# Substitutions in a minibinder against a 6-phosphogluconate dehydrogenase domain protein

The target is a 6-phosphogluconate dehydrogenase NADP-binding domain-containing protein from Sphingomonadaceae.

Target sequence: MADSIRKIGFIGLGSMGGDQARELAKLQLDLTVYDVFPQALAKFEGRAKLAGSMAEVGQDADVVGICVRDDAQVLECVDALLPAMKRGAILLIHSTIKPKTAQNIAERAAAVGVEVIDAPVTRTEMTKDGPFVFCMTGGDEALAARVQPVLDAFSTNTMHIGPLGSAMALKICNNLVSWCGIMLGIEVADVAEASGVPMDKLLTVMKRNGNLTPPMAGFVDFRNNPGDAARRAFFASQAGIGEKDLSLAEELAASANAASPLTSHSKTLVKKKLLAICES

Starting binder, 89 residues: GPTLEERVGARAIRIAGDMSLGEYLNFLYFLIQRKKKRKGISDDDDNDREYVREMLDVFLDLAERLVENGDEDDDENFFAKVDDEVDKL

Modelled complex:
Amino acid sequence: MADSIRKIGFIGLGSMGGDQARELAKLQLDLTVYDVFPQALAKFEGRAKLAGSMAEVGQDADVVGICVRDDAQVLECVDALLPAMKRGAILLIHSTIKPKTAQNIAERAAAVGVEVIDAPVTRTEMTKDGPFVFCMTGGDEALAARVQPVLDAFSTNTMHIGPLGSAMALKICNNLVSWCGIMLGIEVADVAEASGVPMDKLLTVMKRNGNLTPPMAGFVDFRNNPGDAARRAFFASQAGIGEKDLSLAEELAASANAASPLTSHSKTLVKKKLLAICES
Amino acid sequence: GPTLEERVGARAIRIAGDMSLGEYLNFLYFLIQRKKKRKGISDDDDNDREYVREMLDVFLDLAERLVENGDEDDDENFFAKVDDEVDKL
């Protein structure tokens, strides 16, 4: 008989994690939340138990979700959580991290009887009424099935990808396509402009031929129309995200003994190209 | 102190978090295609360039309204608000 899930912890109440936690709060279960920023935590007053520490989130929890920024922050959460978590509890890692980091966490968790699932999230059509979150899982298939009711709170069409780390690898590869495509789109626009090709006709032909994705079109539009300080600041923030995503893809490729020359070259371009446009 | 535009930019960055703009652009494209299907606009045409521009403007306009109204808590259900604004286009 499968154990019922009654107590849920959640750490990381930013844009994505906050949306997830708000949907979890609608379950008739015990939800305990934590964030290092008091203002993010305060928004859950009356919706969940507000923890004073990460360790408190882990106490007696059946499932704990983590949605923070990067590998280092995930490891900080795990360091605080594992000593407090009971045997048989499950960690859901929603933050995009290296598959090797997820494996490292699983080894440490196993020593104290805690199970781990990599469960990265993104926004997509798969959620019909918001928060517009889609979740993929990597890990033991039976374990993923046990946490499905928790994931269903914020994700409609959760997809099990394979063993631990496989969902992170898929997420990294999907972002790789997006960033390399963005760099290609900007380069194509540069070449076409220098060659006297009208931009509107270039984009029309590319779209009709299936060669223009929404990310490409959006960043080419930014290239052509950088806009005011708010628009420029928003696009400039993407340079750091692009470097992070492409670095994760390089590391994934290296660990799998796969060549990644387009990834590596795009990584050298993303900051340079975006910041140059922001400064034009 | 920071200009209105600097505050709007900073607010938009916090709303986006660590999710790439490419992910946002694909999501916004989905919302527009769903709207077109609901309204019986069946064919994809040259207007996709314009919708991408409009999608980014919707996002920044909503962030601007939050800053101008002084409502730090109004980022709850932000993406549902984006969907509503797309439906008005």
């Amino acid at each position: 008989m499968a154990d019922s899930i009654r107590k849920i912890g959640f750490i990381g109440l930013g844009s994505m994690g906050g949306d997830q936690a708000r949907e979890l709060a609608k379950l008739q279960l015990d939800l305990t939340v934590y964030d290092v920023f008091p203002q993010a935590l305060a928004k859950f007053e009356g919706r969940a138990k507000l923890a004073g520490s990460m360790a408190e989130v882990g106490q007696d929890a059946d499932v704990v979700g983590i949605c923070v920024r990067d590998d280092a922050q995930v490891l900080e959460c795990v360091d605080a959580l594992l000593p407090a978590m009971k045997r048989g509890a499950i960690l859901l890692i929603h933050s995009t991290i290296k598959p090797k980091t997820a494996q490292n966490i699983a080894e440490r968790a196993a020593a104290v009887g805690v199970e781990v699932i990599d469960a990265p999230v993104t926004r997509t059509e798969m959620t019909k009424d918001g928060p517009f979150v889609f979740c993929m899982t990597g890990g033991d298939e039976a374990l993923a099935a046990r946490v499905q009711p928790v994931l269903d709170a914020f994700s409609t069409n959760t997809m099990h990808i394979g063993p631990l780390g496989s969902a992170m690898a898929l997420k990294i590869c999907n972002n790789l396509v997006s960033w390399c495509g963005i760099m290609l789109g900007i380069e194509v626009a540069d070449v076409a402009e220098a060659s006297g090709v009208p931009m509107d006709k270039l984009l029309t032909v590319m779209k009709r031929n299936g060669n223009l994705t929404p990310p490409m079109a959006g960043f080419v539009d930014f290239r052509n129309n950088p806009g005011d300080a708010a628009r420029r600041a928003f696009f400039a923030s993407q340079a750091g995200i692009g470097e992070k995503d492409l670095s994760l893809a390089e590391e994934l490729a290296a660990s799998a003994n796969a060549a990644s020359p387009l990834t590596s070259h795009s990584k050298t371009l993303v900051k340079k190209k975006l910041l140059a446009i922001c400064e034009s | 102190g920071p200009t209105l535009e600097e505050r709007v930019g900073a607010r938009a960055i916090r709303i986006a978090g660590d999710m790439s703009l490419g992910e946002y652009l694909n999501f916004l494209y989905f919302l527009i295609q769903r709207k077109k299907k609901r309204k019986g606009i069946s064919d994809d045409d040259d207007n996709d360039r314009e919708y991408v521009r409009e999608m980014l403007d919707v996002f920044l306009d909503l962030a601007e309204r939050l800053v101008e109204n002084g409502d730090e808590d109004d980022d709850e259900n932000f993406f549902a608000k984006v969907d509503d604004e797309v439906d008005k286009l």

The target site includes a nonpolar helical surface (P214, P215, A217, F219, F234 and F235), a loop carrying T122, R123 and F132, and charged residues such as R22, R47, K207 and D221. All structures and binding outcomes here are computer predictions, with nothing measured.

## Design 1: E23->D

Q: How does E23->D change binding to the target?

A: It leaves predicted binding about as it is. In the binder's second helix, E23 hydrogen-bonds to target T122. Aspartate keeps the charge but is a carbon shorter, and only grazes target T122, N174 and N175, suggesting that the bond contributes little. The starting design is retained.

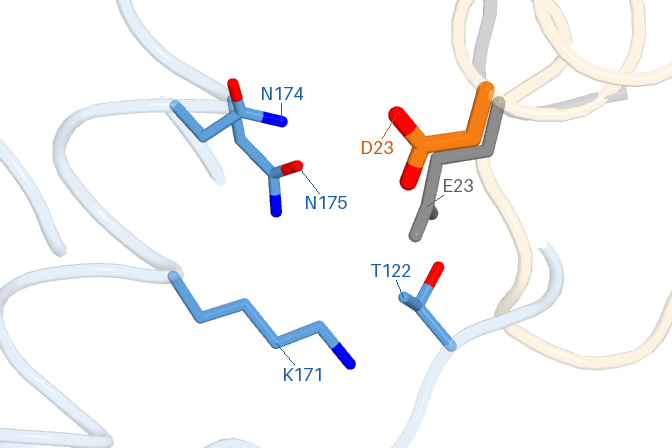
E23->D near target T122, K171, N174 and N175, with the old side chain gray, the new one orange and target residues blue. Throughout, dashed lines are the polar contacts of just the one model drawn; the text goes by what most predictions agree on, which may be fewer bonds.

## Design 2: V52->F

Q: Would you expect V52->F to loosen the binder's hold?

A: No, the modelled hold tightens. V52, in the binder's third helix, rests against target A217, while phenylalanine reaches P214 as well. Covering more nonpolar surface probably outweighs the loss of a salt bridge between binder D18 and target K244. F52 is carried forward.

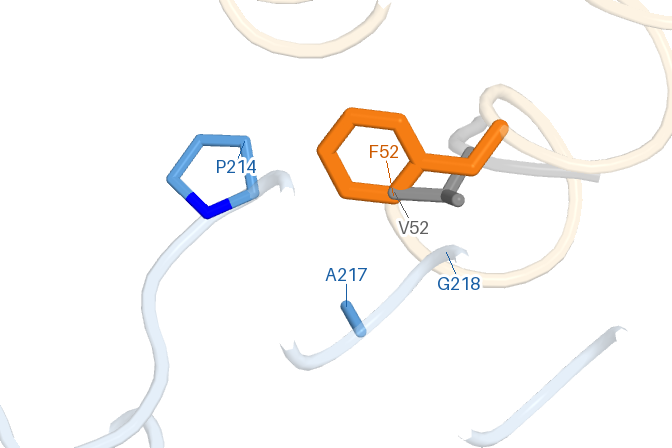
V52->F beside target P214, A217 and G218.

## Design 3: F27->Y and F79->L

Q: Is F27->Y with F79->L predicted to improve on the best design so far?

A: No, it is a large step backward. Binder F27 in the second helix and F79 in the fourth both lie against target R123 and F132, and the variant cannot be placed reliably. The added hydroxyl at 27 or the lost ring at 79 could be responsible. Neither is kept.

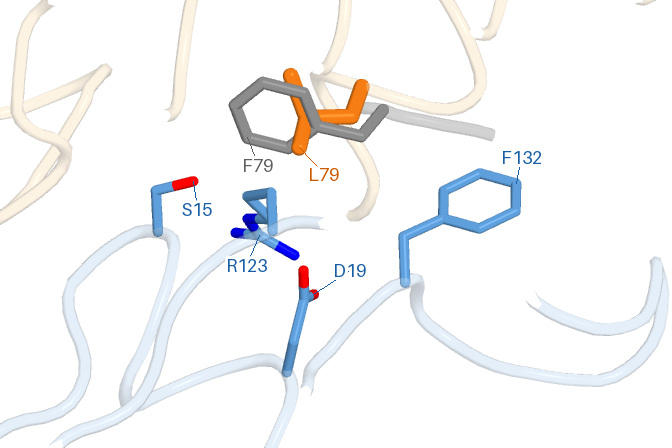
F79->L with target S15, D19, R123 and F132.

## Design 4: A12->S and R53->E

Q: How would you rate A12->S with R53->E?

A: Most likely harmful: predicted binding falls, and the pair is dropped. Binder A12, in the first helix, touches target F234, while R53, in the third, forms a salt bridge with target D221. The new contacts are uncertain. Glutamate may repel that aspartate, and serine may suit the aromatic neighbor less well.

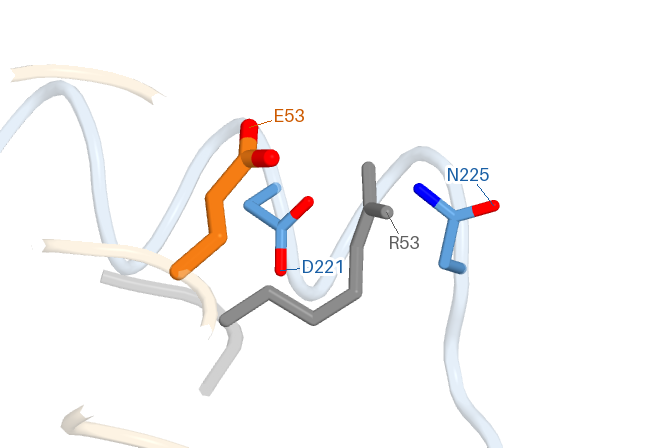
R53->E near target D221 and N225.

## Design 5: G9->I and F79->W

Q: Should I prioritize G9->I with F79->W when choosing binders to make?

A: No, set it aside; predicted binding falls sharply. G9, in the binder's first helix, just brushes target A230 and A233, and binder F79 meets target R123 and F132. Both substitutions add bulk, so crowding is plausible, though there is no dependable pose to show it.

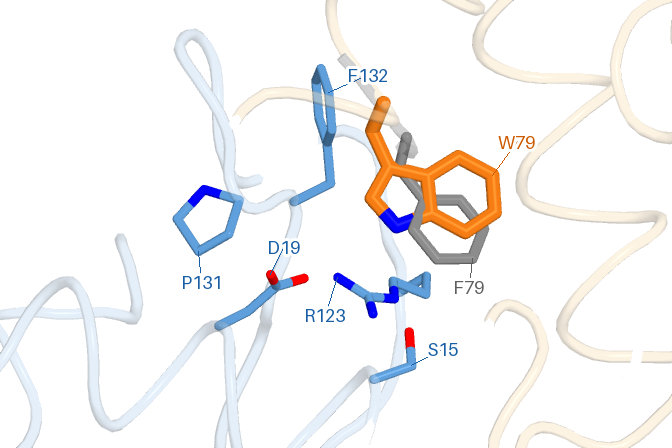
F79->W with target R123, P131 and F132.

## Design 6: D48->L and D83->V

Q: Briefly, what do D48->L and D83->V do to binding?

A: They boost predicted binding greatly. In the binder's third helix, position 48 trades a salt bridge with target K207 for packing against A217. In the fourth, V83 meets target F132 as the aspartate did, probably a better match for a nonpolar ring.

Elsewhere, binder F30 gains contact with target M126, binder R49 with target D221, and binder D43 makes a backbone hydrogen bond to target K207. Binder F59 leaves target F234. Both substitutions are carried forward, and neither can be credited alone.

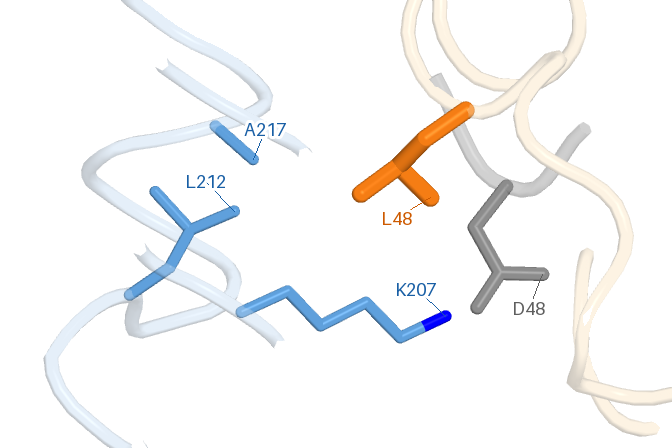
D48->L among target K207, L212 and A217.

## Design 7: L25->V and V83->L

Q: Would you expect L25->V with V83->L to loosen the hold?

A: Yes, the computed hold loosens greatly. L25, in the binder's second helix, covers target P215, G218 and F219, whereas the shorter valine meets only P214 and P215. Leucine at binder position 83 leaves target F132 and merely skims T127.

Binder A12 and L21 also lose target F234 and F235 respectively, and binder M19 loses its backbone hydrogen bond to target Q238. Both substitutions are nonpolar swaps, so shape seems to be the problem. L25 and V83 stay.

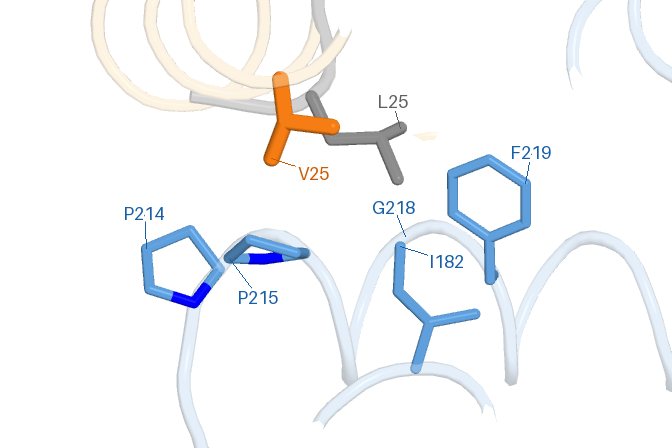
L25->V beside target P214, P215, G218 and F219.

## Design 8: F30->V, L56->K and A80->I

Q: Are F30->V, L56->K and A80->I together predicted to be an improvement?

A: No, they are a major setback, and none is kept. Beforehand, binder F30 (second helix) contacts target E125 and M126, binder L56 (third) contacts target R231 and F235, and binder A80 (fourth) grazes target F132. No convincing complex emerges afterward. Lysine beside an arginine, lost reach at 30 and extra bulk at 80 are all possible causes.

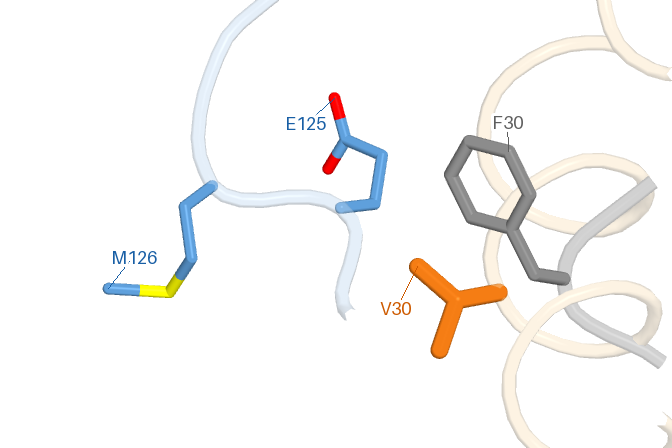
F30->V next to target E125 and M126.

## Design 9: G22->R and E76->R

Q: How do G22->R and E76->R rate as a modification?

A: Most likely very harmful to predicted binding, so both are discarded. G22, in the binder's second helix, lightly touches target S178, I182 and P215, where arginine may not fit. Binder loop residue E76 lies against target R22 and pairs with R47, so reversing its charge probably brings repulsion. The variant's placement is too uncertain to confirm either idea.

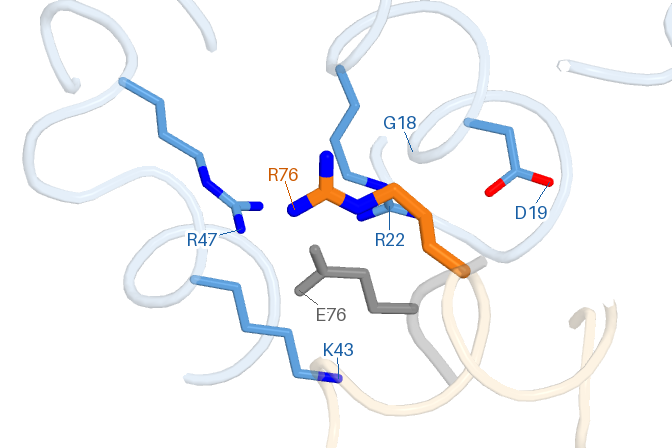
E76->R, laid onto the earlier design's pose, near target R22, K43 and R47.

## Design 10: F79->D

Q: Does F79->D deserve priority?

A: No, expected binding drops steeply, and F79 stays. Its ring lies against target R123, and with aspartate the binder finds no reliable position. Although an acid could pair with arginine, this lone substitution suggests that broad packing matters more here.

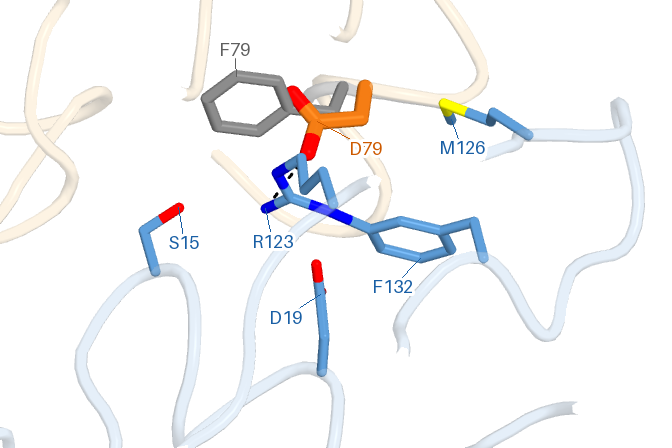
F79->D with target D19, R123, M126 and F132.

## Design 11: E5->Q, L48->I and L56->M

Q: How do E5->Q, L48->I and L56->M change binding?

A: They boost predicted binding. In the binder's first helix, Q5 keeps contact with target D228 while removing a like charge. Binder I48 stays on target A217, and the flexible M56 adds target F234 to R231 and F235, although binder A12 loses that same F234. Charge relief and wider packing may both help. All three are carried forward.

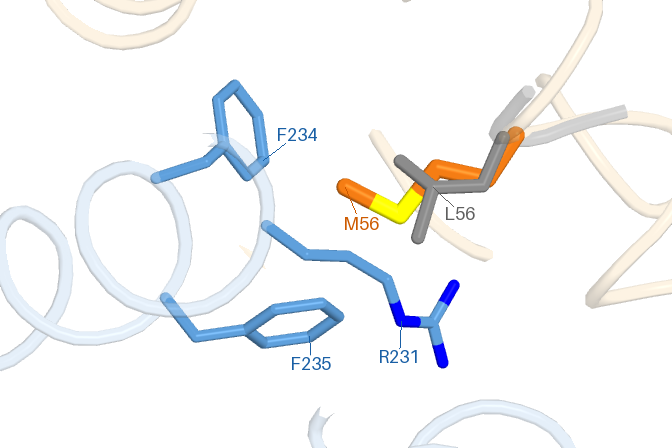
L56->M against target R231, F234 and F235.

## Design 12: A12->D, F30->V and F79->L

Q: Would A12->D, F30->V and F79->L loosen the binder's grip?

A: Yes, the predicted grip is far weaker, and none is adopted. Binder A12 sits at the edge of target F234, while binder F30 and F79 rest on target M126 and R123 respectively. With no trustworthy new pose, one can only infer a cost from putting charge beside a ring or removing aromatic side chains.

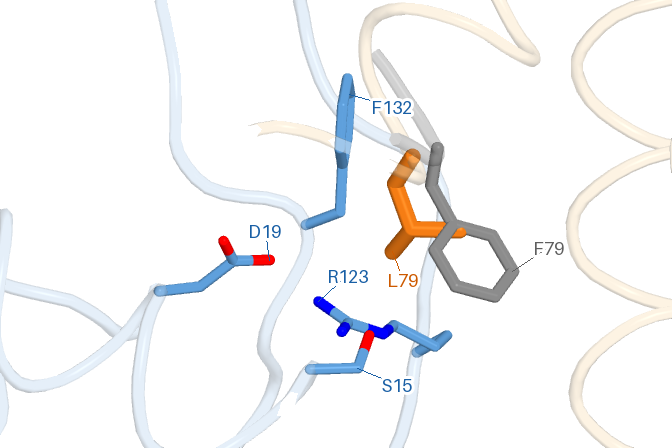
F79->L near target S15, D19, R123 and F132.

## Design 13: Q5->E, I48->L and R49->S

Q: Are Q5->E, I48->L and R49->S predicted to beat the best design so far?

A: No, the two designs are roughly equal. Binder E5 restores the like charge beside target D228 and also touches A229, while binder L48 scarcely reaches target A217. In the third helix, R49->S gives up target M199, L203 and a salt bridge with D200, keeping only D221. Binder R53 gains target N225. The contacts do not explain why these losses cost so little. Q5, I48 and R49 remain.

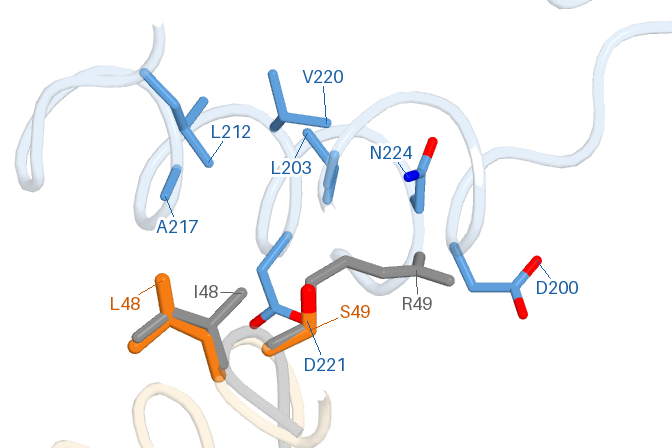
R49->S and I48->L with target D200, L203, A217 and D221.

## Design 14: L21->T and I48->M

Q: What rating would you give L21->T with I48->M?

A: Most likely harmful, with a large fall in computed binding. L21, in the binder's second helix, nestles among target W179, I182, F219, F235 and Q238. Threonine still hydrogen-bonds to Q238 but loses I182 and F235, probably underfilling the pocket. Binder position 48 shifts from target A217 to K207.

Binder M19 and S20 also lose hydrogen bonds to target Q238 and W179, and new contacts from binder Q5 and E23 apparently fail to compensate. Neither substitution is kept.

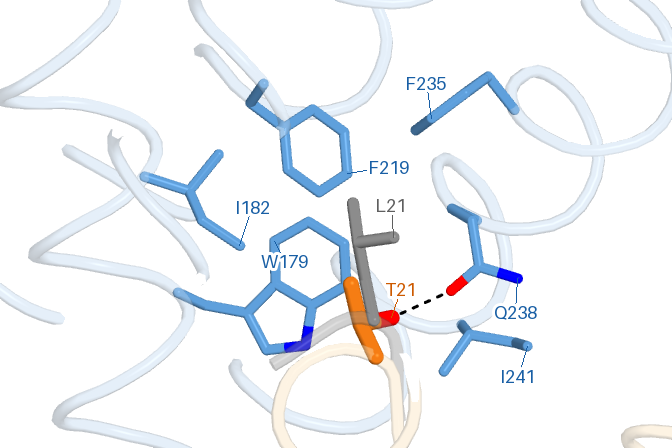
L21->T among target W179, I182, F219, F235 and Q238.

## What this target wants

Design 11 is the best overall, with predicted binding far better than the start. It carries E5->Q, D48->I, V52->F, L56->M and D83->V.

Final sequence: GPTLQERVGARAIRIAGDMSLGEYLNFLYFLIQRKKKRKGISDDDDNIREYFREMMDVFLDLAERLVENGDEDDDENFFAKVVDEVDKL

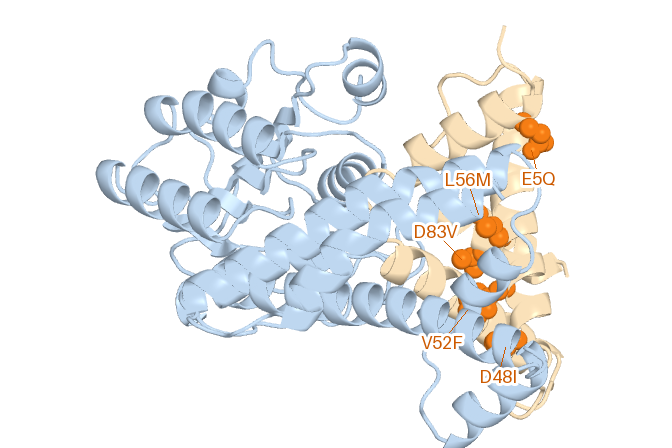
The final complex, with the target pale blue, the binder pale orange and side chains that differ from the start as orange spheres.

The predictions favor well-fitted nonpolar side chains on the target's helical surface: leucines at binder positions 21 and 25 around target F219, isoleucine or leucine at 48 and phenylalanine at 52 near target A217, and methionine at 56 by target F234 and F235. Along the target loop, they favor binder F27, F30 and F79, with V83 against target F132. Only F52 and F79 are supported by single substitutions; the rest are inferred from combinations.

They also favor keeping binder R53 opposite target D221 and binder E76 opposite target R22 and R47, while binder positions 23 and 49 appear more tolerant. They weigh against reversing those paired charges, adding bulk at binder G9 or G22, placing charge at 12, 56 or 79, and shrinking the leucines and phenylalanines that carry the interface.